# Tuning a minibinder against a Paenibacillus LysM domain

A tryptophan, set in a helix among tyrosines and leucines, is the landmark of this site on a LysM domain-containing protein from Paenibacillus. The sequence shown may be just one domain of that protein, and its partner is a helical minibinder of 74 residues.

Target sequence: MSHTVRPGESLYLIAQMYHVDWRDIANANGIMSPYNIYPGQVLIIPGGGSPKGGTCHHHVVQKGESLHIIATYYGTTWQTLAAMNHIKNPDLINPGLLLKIPC

Starting binder: SNLYPITPAMERAIQDIVDVLAPELRRLGIPRSELLAFLRRLGRAGMDLEDADNDDVGAIFKTFLREYRRRRAQ

A model of the two together, with the target as the first chain:
């Protein structure tokens, strides 16, 4: 699959359009930091698969919240949240942490 | 609170995220340093930015923009 870059497009926006990781597009086209692309450039869009499912919300941890409290609020488990968010120590979540919440 | 160190690998991930979003920041007139500072705060709070996928980056950027606008609207 290929995409011709339009004015105002970036790797981030094109990746969103095709539901693939922008790093995979960069790697497939030999594009390195700072990831500049230009109108008229033809990009190979690798088959990255289906859109990532399983995230319905994002939650910023508030003061006084624990992973258990957040999990209960969203109707899920702290184990699911920890696994999904790669949390190494569930007792050490701090205010300001951005959590993915499953559907 | 507990702070996580920003490893060299995390620093590279942060710089890559800033670089890929730089065109959006320019369009909005937002300094790169603002997003960089925000990402460092997330990393110190324990977010694994090395594994952030395209949806994660989008959500991070949306959250960043909301906070940035709130600060400037006061």
């Amino acid at each position: 699959m290929s995409h011709t870059v339009r004015p105002g497009e970036s790797l981030y926006l094109i990746a969103q359009m095709y539901h693939v990781d922008w790093r995979d597009i960069a790697n497939a086209n030999g594009i390195m930091s700072p990831y500049n692309i230009y109108p008229g450039q033809v990009l190979i869009i690798p088959g990255g698969g289906s859109p990532k499912g399983g995230t319905c919300h994002h939650h910023v941890v508030q003061k006084g919240e624990s992973l258990h409290i957040i999990a209960t609020y969203y109707g899920t488990t702290w184990q699911t949240l920890a696994a999904m968010n790669h949390i190494k120590n569930p007792d050490l979540i701090n205010p300001g942490l951005l959590l993915k919440i499953p559907c | 609170s507990n702070l996580y160190p920003i490893t060299p690998a995390m620093e590279r991930a942060i710089q890559d995220i800033v670089d890929v979003l730089a065109p959006e920041l320019r369009r909005l007139g937002i300094p790169r340093s603002e997003l960089l500072a925000f990402l460092r705060r997330l990393g110190r709070a324990g977010m694994d930015l090395e594994d952030a996928d395209n949806d994660d980056v989008g959500a991070i950027f949306k959250t960043f923009l909301r906070e940035y606008r709130r600060r400037r609207a006061q």

Nothing here is measured: the structures are predicted, and each swap's effect is inferred from how a model rates the interface. Each candidate is compared with the parent sequence, meaning the best design up to that point.

At the start, the binder's first helix lies along the target's Tyr12, Trp22 and Tyr35. Its second helix and the following loop meet the target's Leu97 and Leu98, and its third helix reaches the target's Ala15, His58 and Lys100.

## 1. Leu42 and Met47

The binder takes methionine in place of Leu42, which grazes the target's Gly96 and Leu98 from the second helix, and histidine in place of Met47, a loop residue resting on Leu98. By the model, binding is about as likely as before, so the parent sequence stays. Met42 now lies against Leu98, and His47 against Leu97 and Leu98. This leucine patch seems tolerant, although the two swaps could offset each other.

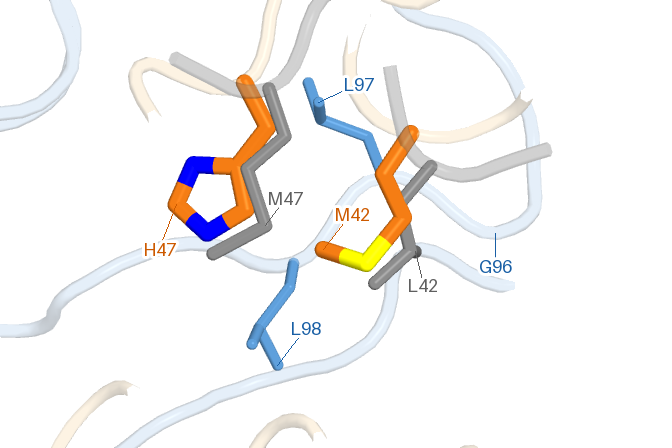
Methionine in place of Leu42 and histidine in place of Met47 near the target's Gly96, Leu97 and Leu98, with old side chains gray, new ones orange and target residues blue. Each close-up shows one of several predicted models, with close polar atoms joined by dashes; a bond that most other predictions lack is treated as absent in the text.

## 2. Asn2

Aspartate goes in place of Asn2, near the binder's N-terminus, which touches the target's Leu92 and makes a backbone hydrogen bond to Asn94. The modelled chance of binding hardly moves, and the swap is dropped. The candidate's pose is too uncertain to show what the added charge does.

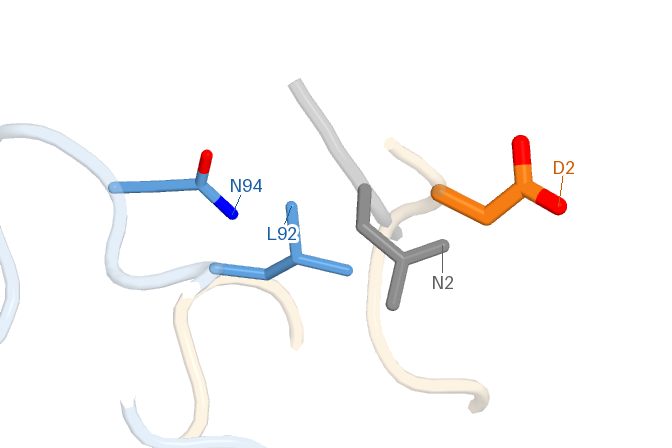
Aspartate in place of Asn2, with the target's Leu92 and Asn94.

## 3. Asn54

This candidate has valine in place of Asn54, a third-helix residue that leans on the target's Ala15. It is more likely to bind, by the model, and becomes the parent sequence. Val54 nestles against the target's Ala15, Gln16 and Val20 and forms a backbone hydrogen bond to Gln16, while the binder's Val57 gains the target's Trp22. A compact nonpolar side chain probably suits this partly hydrophobic spot better than an amide.

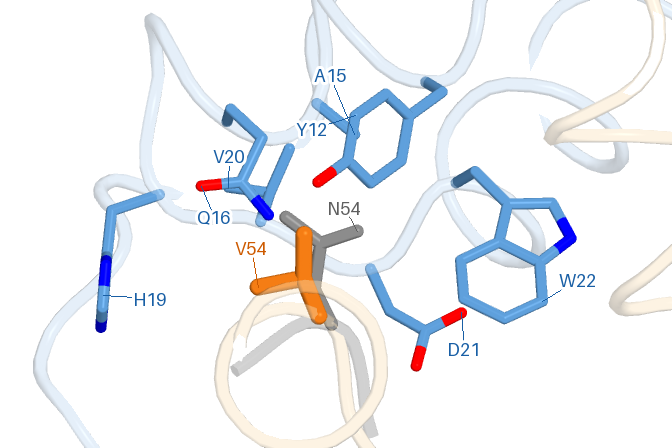
Valine in place of Asn54, among target residues including Ala15, Gln16, Val20 and Trp22.

## 4. Asp16

The first helix gets glutamate in place of Asp16, which hydrogen-bonds to the target's Trp22 and Tyr35 and forms a salt bridge with Arg23. The model finds this candidate less likely to bind, and Asp16 stays. No reliable pose emerges. Since the charge is unchanged, the extra methylene may carry the carboxylate past its partners.

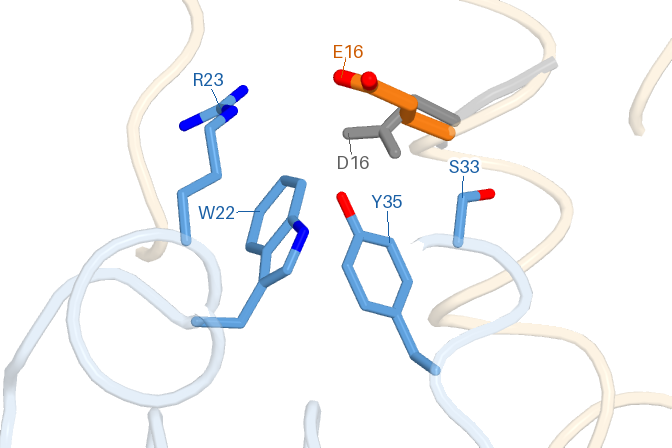
Glutamate in place of Asp16, with the target's Trp22, Arg23, Ser33 and Tyr35.

## 5. Ala45

Methionine stands in place of Ala45, a second-helix residue that touches the target's Leu97 and has a backbone hydrogen bond to Asn94. Binding becomes more likely in the model, and Met45 is carried forward. It spreads over Gly96 and Leu97, plausibly covering nonpolar surface that alanine cannot reach. The gain comes even though the binder's Asp56 loses its salt bridge to the target's Lys100.

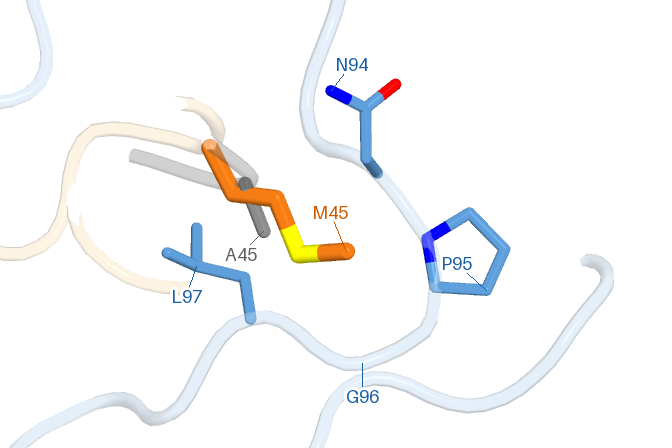
Methionine in place of Ala45, beside the target's Asn94, Pro95, Gly96 and Leu97.

## 6. Asn2

Aspartate in place of Asn2 returns on the current parent sequence, where the asparagine still meets the target's Leu92 and Asn94. This time the candidate is less likely to bind, by the model, and is set aside. Asp2 holds no lasting contact, perhaps because a charge sits poorly beside leucine. The same swap was neutral earlier, so its cost seems to depend on the rest of the binder.

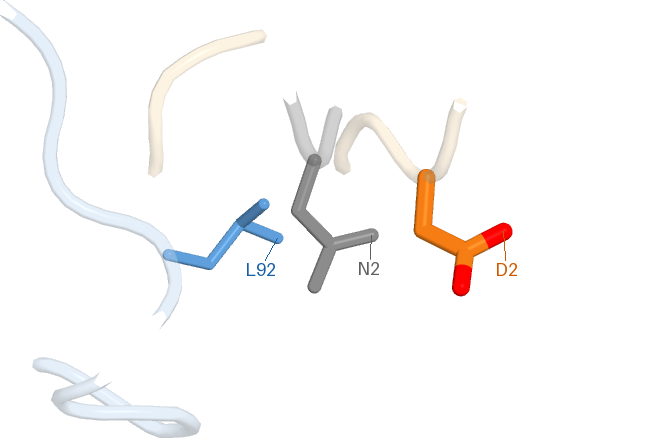
Aspartate in place of Asn2, near the target's Leu92.

## 7. Val20

Here tyrosine sits in place of the binder's Val20, which contacts the target's Leu11, Tyr12, Trp22 and Tyr35 from the first helix. The model rates binding about equally likely, and valine remains. Tyr20 touches the same residues, while the binder's Phe61 takes over from Val57 on Tyr12. The aromatic cluster apparently makes room for a ring without rewarding it.

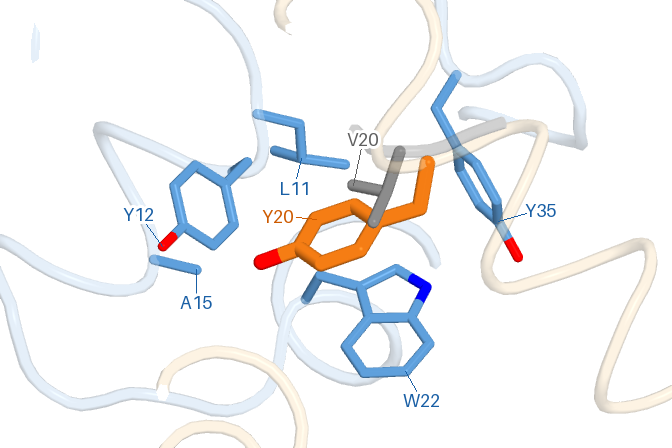
Tyrosine in place of the binder's Val20, among the target's Leu11, Tyr12, Trp22 and Tyr35.

## 8. Tyr4

The N-terminal loop receives glutamate in place of Tyr4, which only brushes the target's Lys88 and Asn89. By the model, the result is less likely to bind, so tyrosine is kept. Glu4 finds no stable partner despite the nearby lysine, and the binder's Met45 slips off the target's Gly96. Such light contacts do not readily explain the loss.

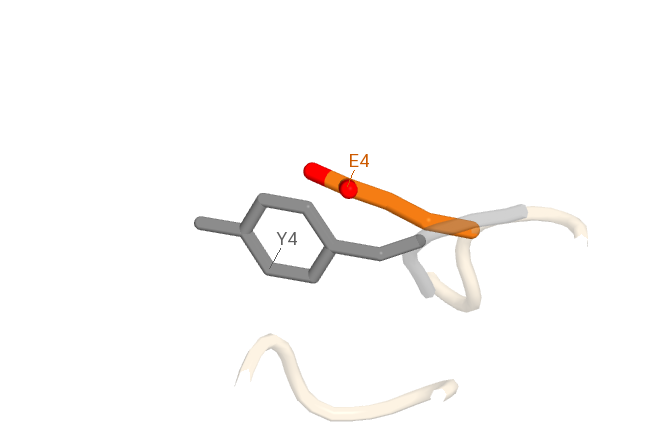
Glutamate in place of Tyr4, with the old binder overlaid on the new pose and no target residue near enough to draw.

## 9. Met47

Phenylalanine is put in place of the binder's Met47, which lies on the target's Leu98. Predicted binding is no more or less likely to speak of, and the parent sequence stands. Phe47 covers the same leucine. As the earlier histidine also suggests, this loop position seems to accept varied bulky side chains.

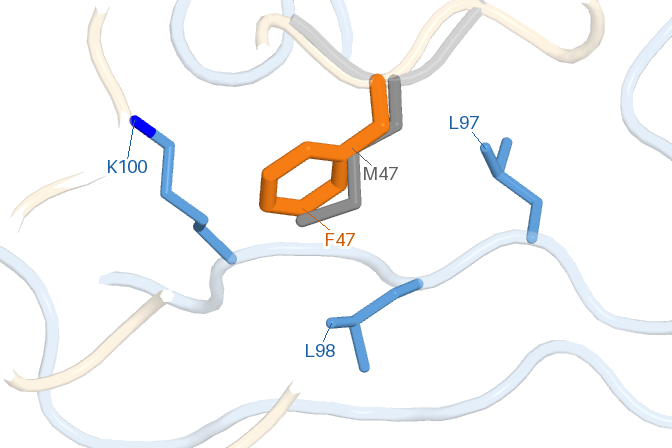
Phenylalanine in place of Met47, by the target's Leu97, Leu98 and Lys100.

## 10. Gly46 and Asp55

The binder has threonine in place of Gly46, a loop residue skimming the target's Asn85 and Leu97, and arginine in place of Asp55, which hydrogen-bonds to the target's His19 from the third helix. The pair is far less likely to bind, by the model, and is discarded. The model settles on no dependable pose. A branched residue may strain a turn that needs glycine, or the charge reversal may spoil the His19 contact, but the effects cannot be separated.

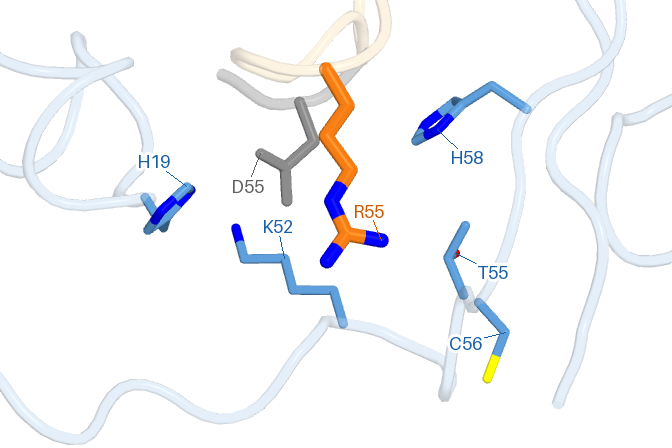
Arginine in place of Asp55, with target residues including His19, Lys52 and His58.

## 11. Glu24

Methionine comes in place of Glu24, a first-helix residue that hydrogen-bonds to the target's Ser10 and lies against Tyr12 and Leu13. The modelled likelihood of binding falls, so Glu24 stays. Met24 keeps both packing contacts but not the bond to Ser10. That polar link probably matters, as new contacts along the binder's third helix fail to compensate.

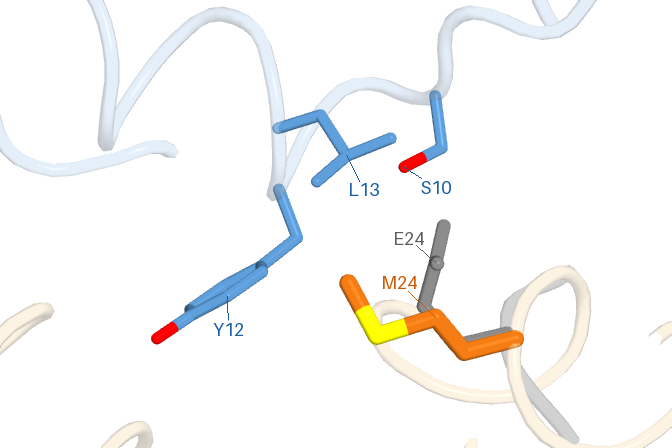
Methionine in place of Glu24, with the target's Ser10, Tyr12 and Leu13.

## 12. Val54

This candidate carries phenylalanine in place of the binder's Val54, currently against the target's Ala15, Gln16 and Trp22. The model judges it less likely to bind, and valine is retained. Phe54 also reaches Tyr12 and Asp21, but the binder's Asp16 loses its hydrogen bond to Trp22 and Met45 leaves the target's Leu97. The ring may be too large, nudging the binder out of position.

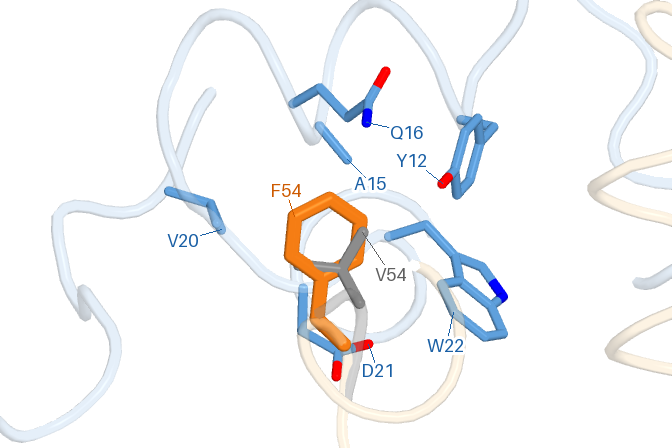
Phenylalanine in place of Val54, among target residues including Tyr12, Ala15, Gln16, Asp21 and Trp22.

## 13. Ile17

The first helix takes valine in place of Ile17, which rests on the target's Trp22. Binding is less likely by the model, and the swap goes no further. Val17 has no consistent target contact, and the neighbouring Asp16 loses its bond to Trp22. One carbon shorter, valine may leave a gap by the indole or within the binder itself.

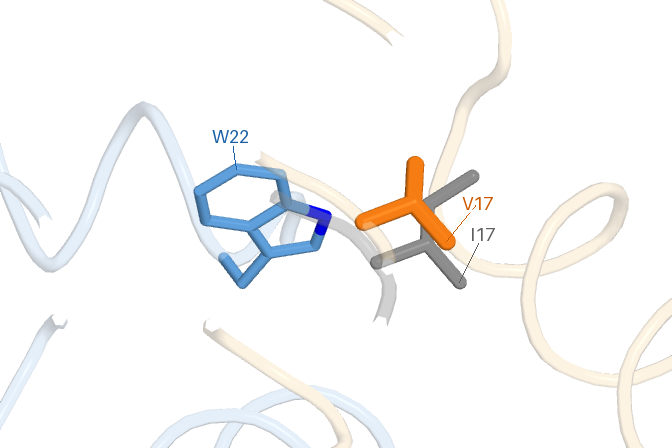
Valine in place of Ile17, beside the target's Trp22.

## 14. Leu21

Tyrosine appears in place of Leu21, which presses on the target's Tyr12 from the first helix. This candidate is much less likely to bind in the model, and leucine stays. Its pose is unreliable, so the cause is a guess: a rigid ring with a hydroxyl may not fit the space leucine fills.

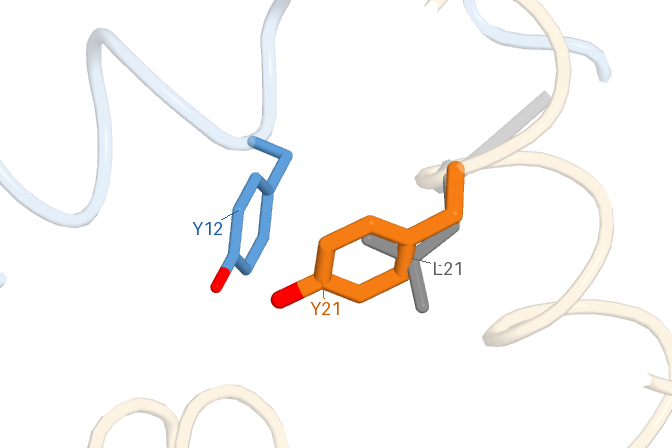
Tyrosine in place of Leu21, overlaid on the parent sequence's pose next to the target's Tyr12.

## 15. Gly46 and Ala59

The swaps are methionine in place of the binder's Gly46, in light contact with the target's Asn85 and Leu97, and tyrosine in place of Ala59, which meets the target's His58 from the third helix. Together they leave the binder less likely to bind, by the model, and neither is adopted. Met46 reaches the target's Ile87, and Tyr59 covers His58 and Leu98, so added contact does not ensure a gain. Both candidates lacking Gly46 fare worse, but neither isolates it.

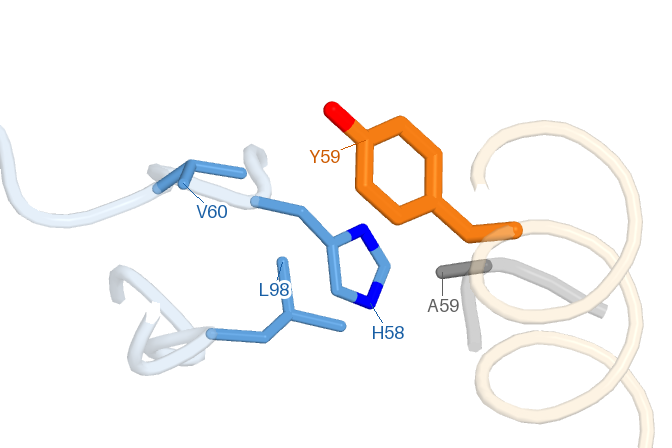
Tyrosine in place of Ala59, with the target's His58, Val60 and Leu98.

## 16. Asp19

Leucine goes in place of Asp19, a first-helix residue that hydrogen-bonds to the target's Ser33 and lies on Pro34 and Tyr35. By the model, this candidate is more likely to bind, and it takes over as the parent sequence. Leu19 gives up the hydrogen bond and stays on both rings, which probably prefer hydrocarbon to a carboxylate. Nearby, the binder's Asp16 trades its bond to Trp22 for packing, and Ile17 loses touch with that residue.

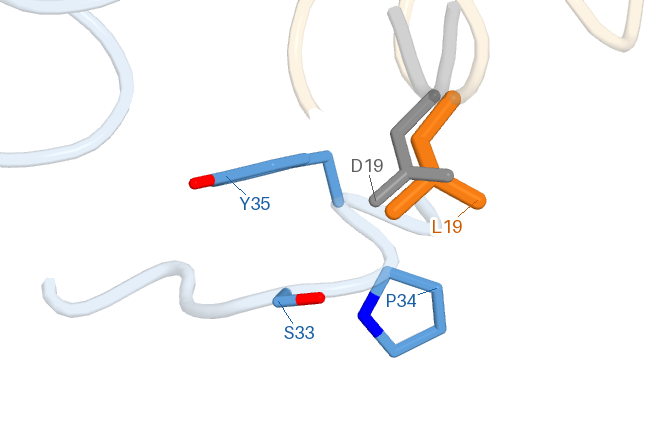
Leucine in place of Asp19, with the target's Ser33, Pro34 and Tyr35.

## 17. Phe61 and Thr63

The third helix gets tryptophan in place of Phe61, which touches the target's Tyr12, and histidine in place of Thr63, which scarcely reaches the target's Val60 and Leu98. The model makes the pair more likely to bind, and both are kept. Trp61 stays on Tyr12, while His63 fits against Val60, Gly96 and Leu98 and hydrogen-bonds to the Gly96 backbone. The binder's Tyr4 also gains a bond to the target's Lys88 backbone. Larger rings may fill both spots better, though neither swap can be credited alone.

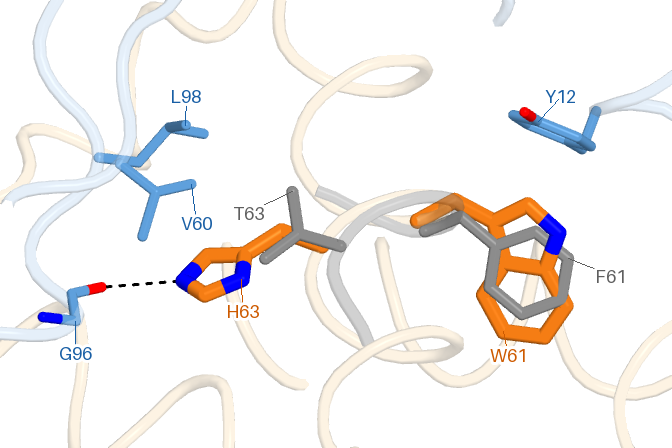
Tryptophan in place of Phe61 and histidine in place of Thr63, with the target's Tyr12, Val60, Gly96 and Leu98.

## 18. Asp56

Phenylalanine sits in place of Asp56, which hydrogen-bonds to the target's His58 and touches Lys100 from the third helix. Binding becomes far less likely, by the model, so aspartate remains. Phe56 contacts His58, Leu98 and Lys100 without the hydrogen bond, and the binder's Leu19 and His63 lose packing on the target's Tyr35 and Gly96, respectively. A small acid probably suits this histidine and lysine better than a bulky ring.

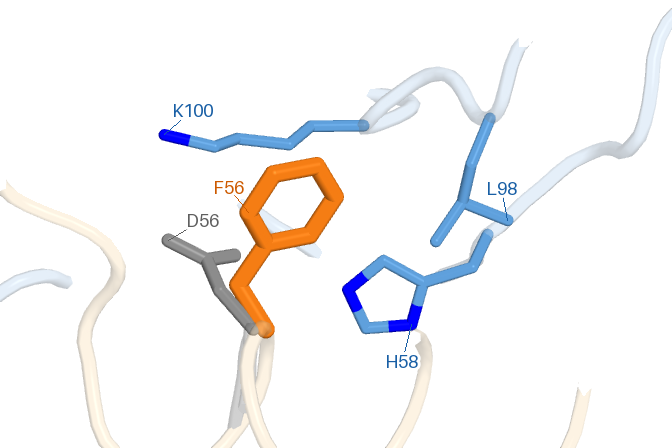
Phenylalanine in place of Asp56, with the target's His58, Leu98 and Lys100.

## 19. Asp51

The binder has glutamate in place of Asp51, a loop residue just within reach of the target's Arg23. The modelled likelihood of binding is essentially unchanged, and the parent sequence is kept. Glu51 makes no persistent contact, suggesting that this position contributes little directly.

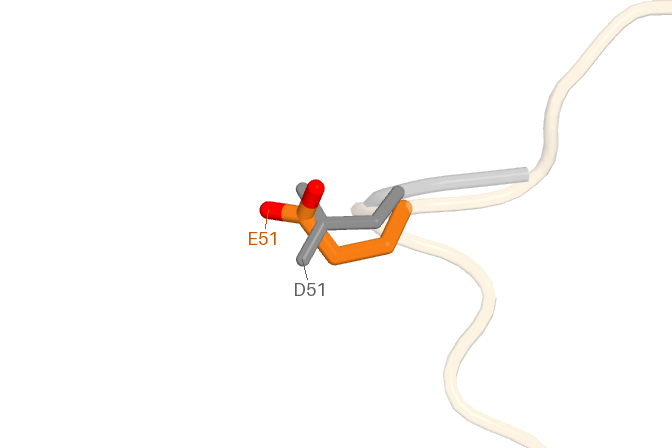
Glutamate in place of Asp51, with no target residue close enough to show.

## What this target asks of a binder

The best design is candidate 17, which carries Leu19, Met45, Val54, Trp61 and His63. By the model it is far more likely to bind than the starting binder, and its interface is predicted with confidence.

Final binder: SNLYPITPAMERAIQDIVLVLAPELRRLGIPRSELLAFLRRLGRMGMDLEDADVDDVGAIWKHFLREYRRRRAQ

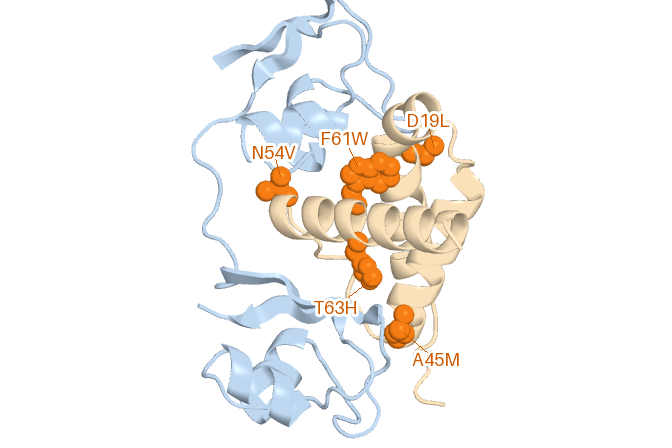
The whole final complex, with the target pale blue, the binder pale orange and side chains that differ from the start as orange spheres.

The predictions favor well-sized nonpolar side chains on the binder: Leu19 on the target's Pro34 and Tyr35, Leu21 on Tyr12, Met45 on Gly96 and Leu97, and Val54 by Ala15. They also favor keeping the binder's Ile17 and Tyr4, and pairing Trp61, on the target's Tyr12, with His63, at its Gly96 backbone. Binder positions 20, 47 and 51 tolerate the alternatives tried.

Among polar contacts, the model prefers the binder's short Asp16 by the target's Trp22 and Tyr35, Glu24 at Ser10, and Asp56 between His58 and Lys100. It disfavors large aromatic rings at binder positions 21, 54 and 56, glutamate at 4 and, less consistently, aspartate at 2. The binder's Gly46, Asp55 and Ala59 are best left alone, though the evidence for them comes only from paired swaps.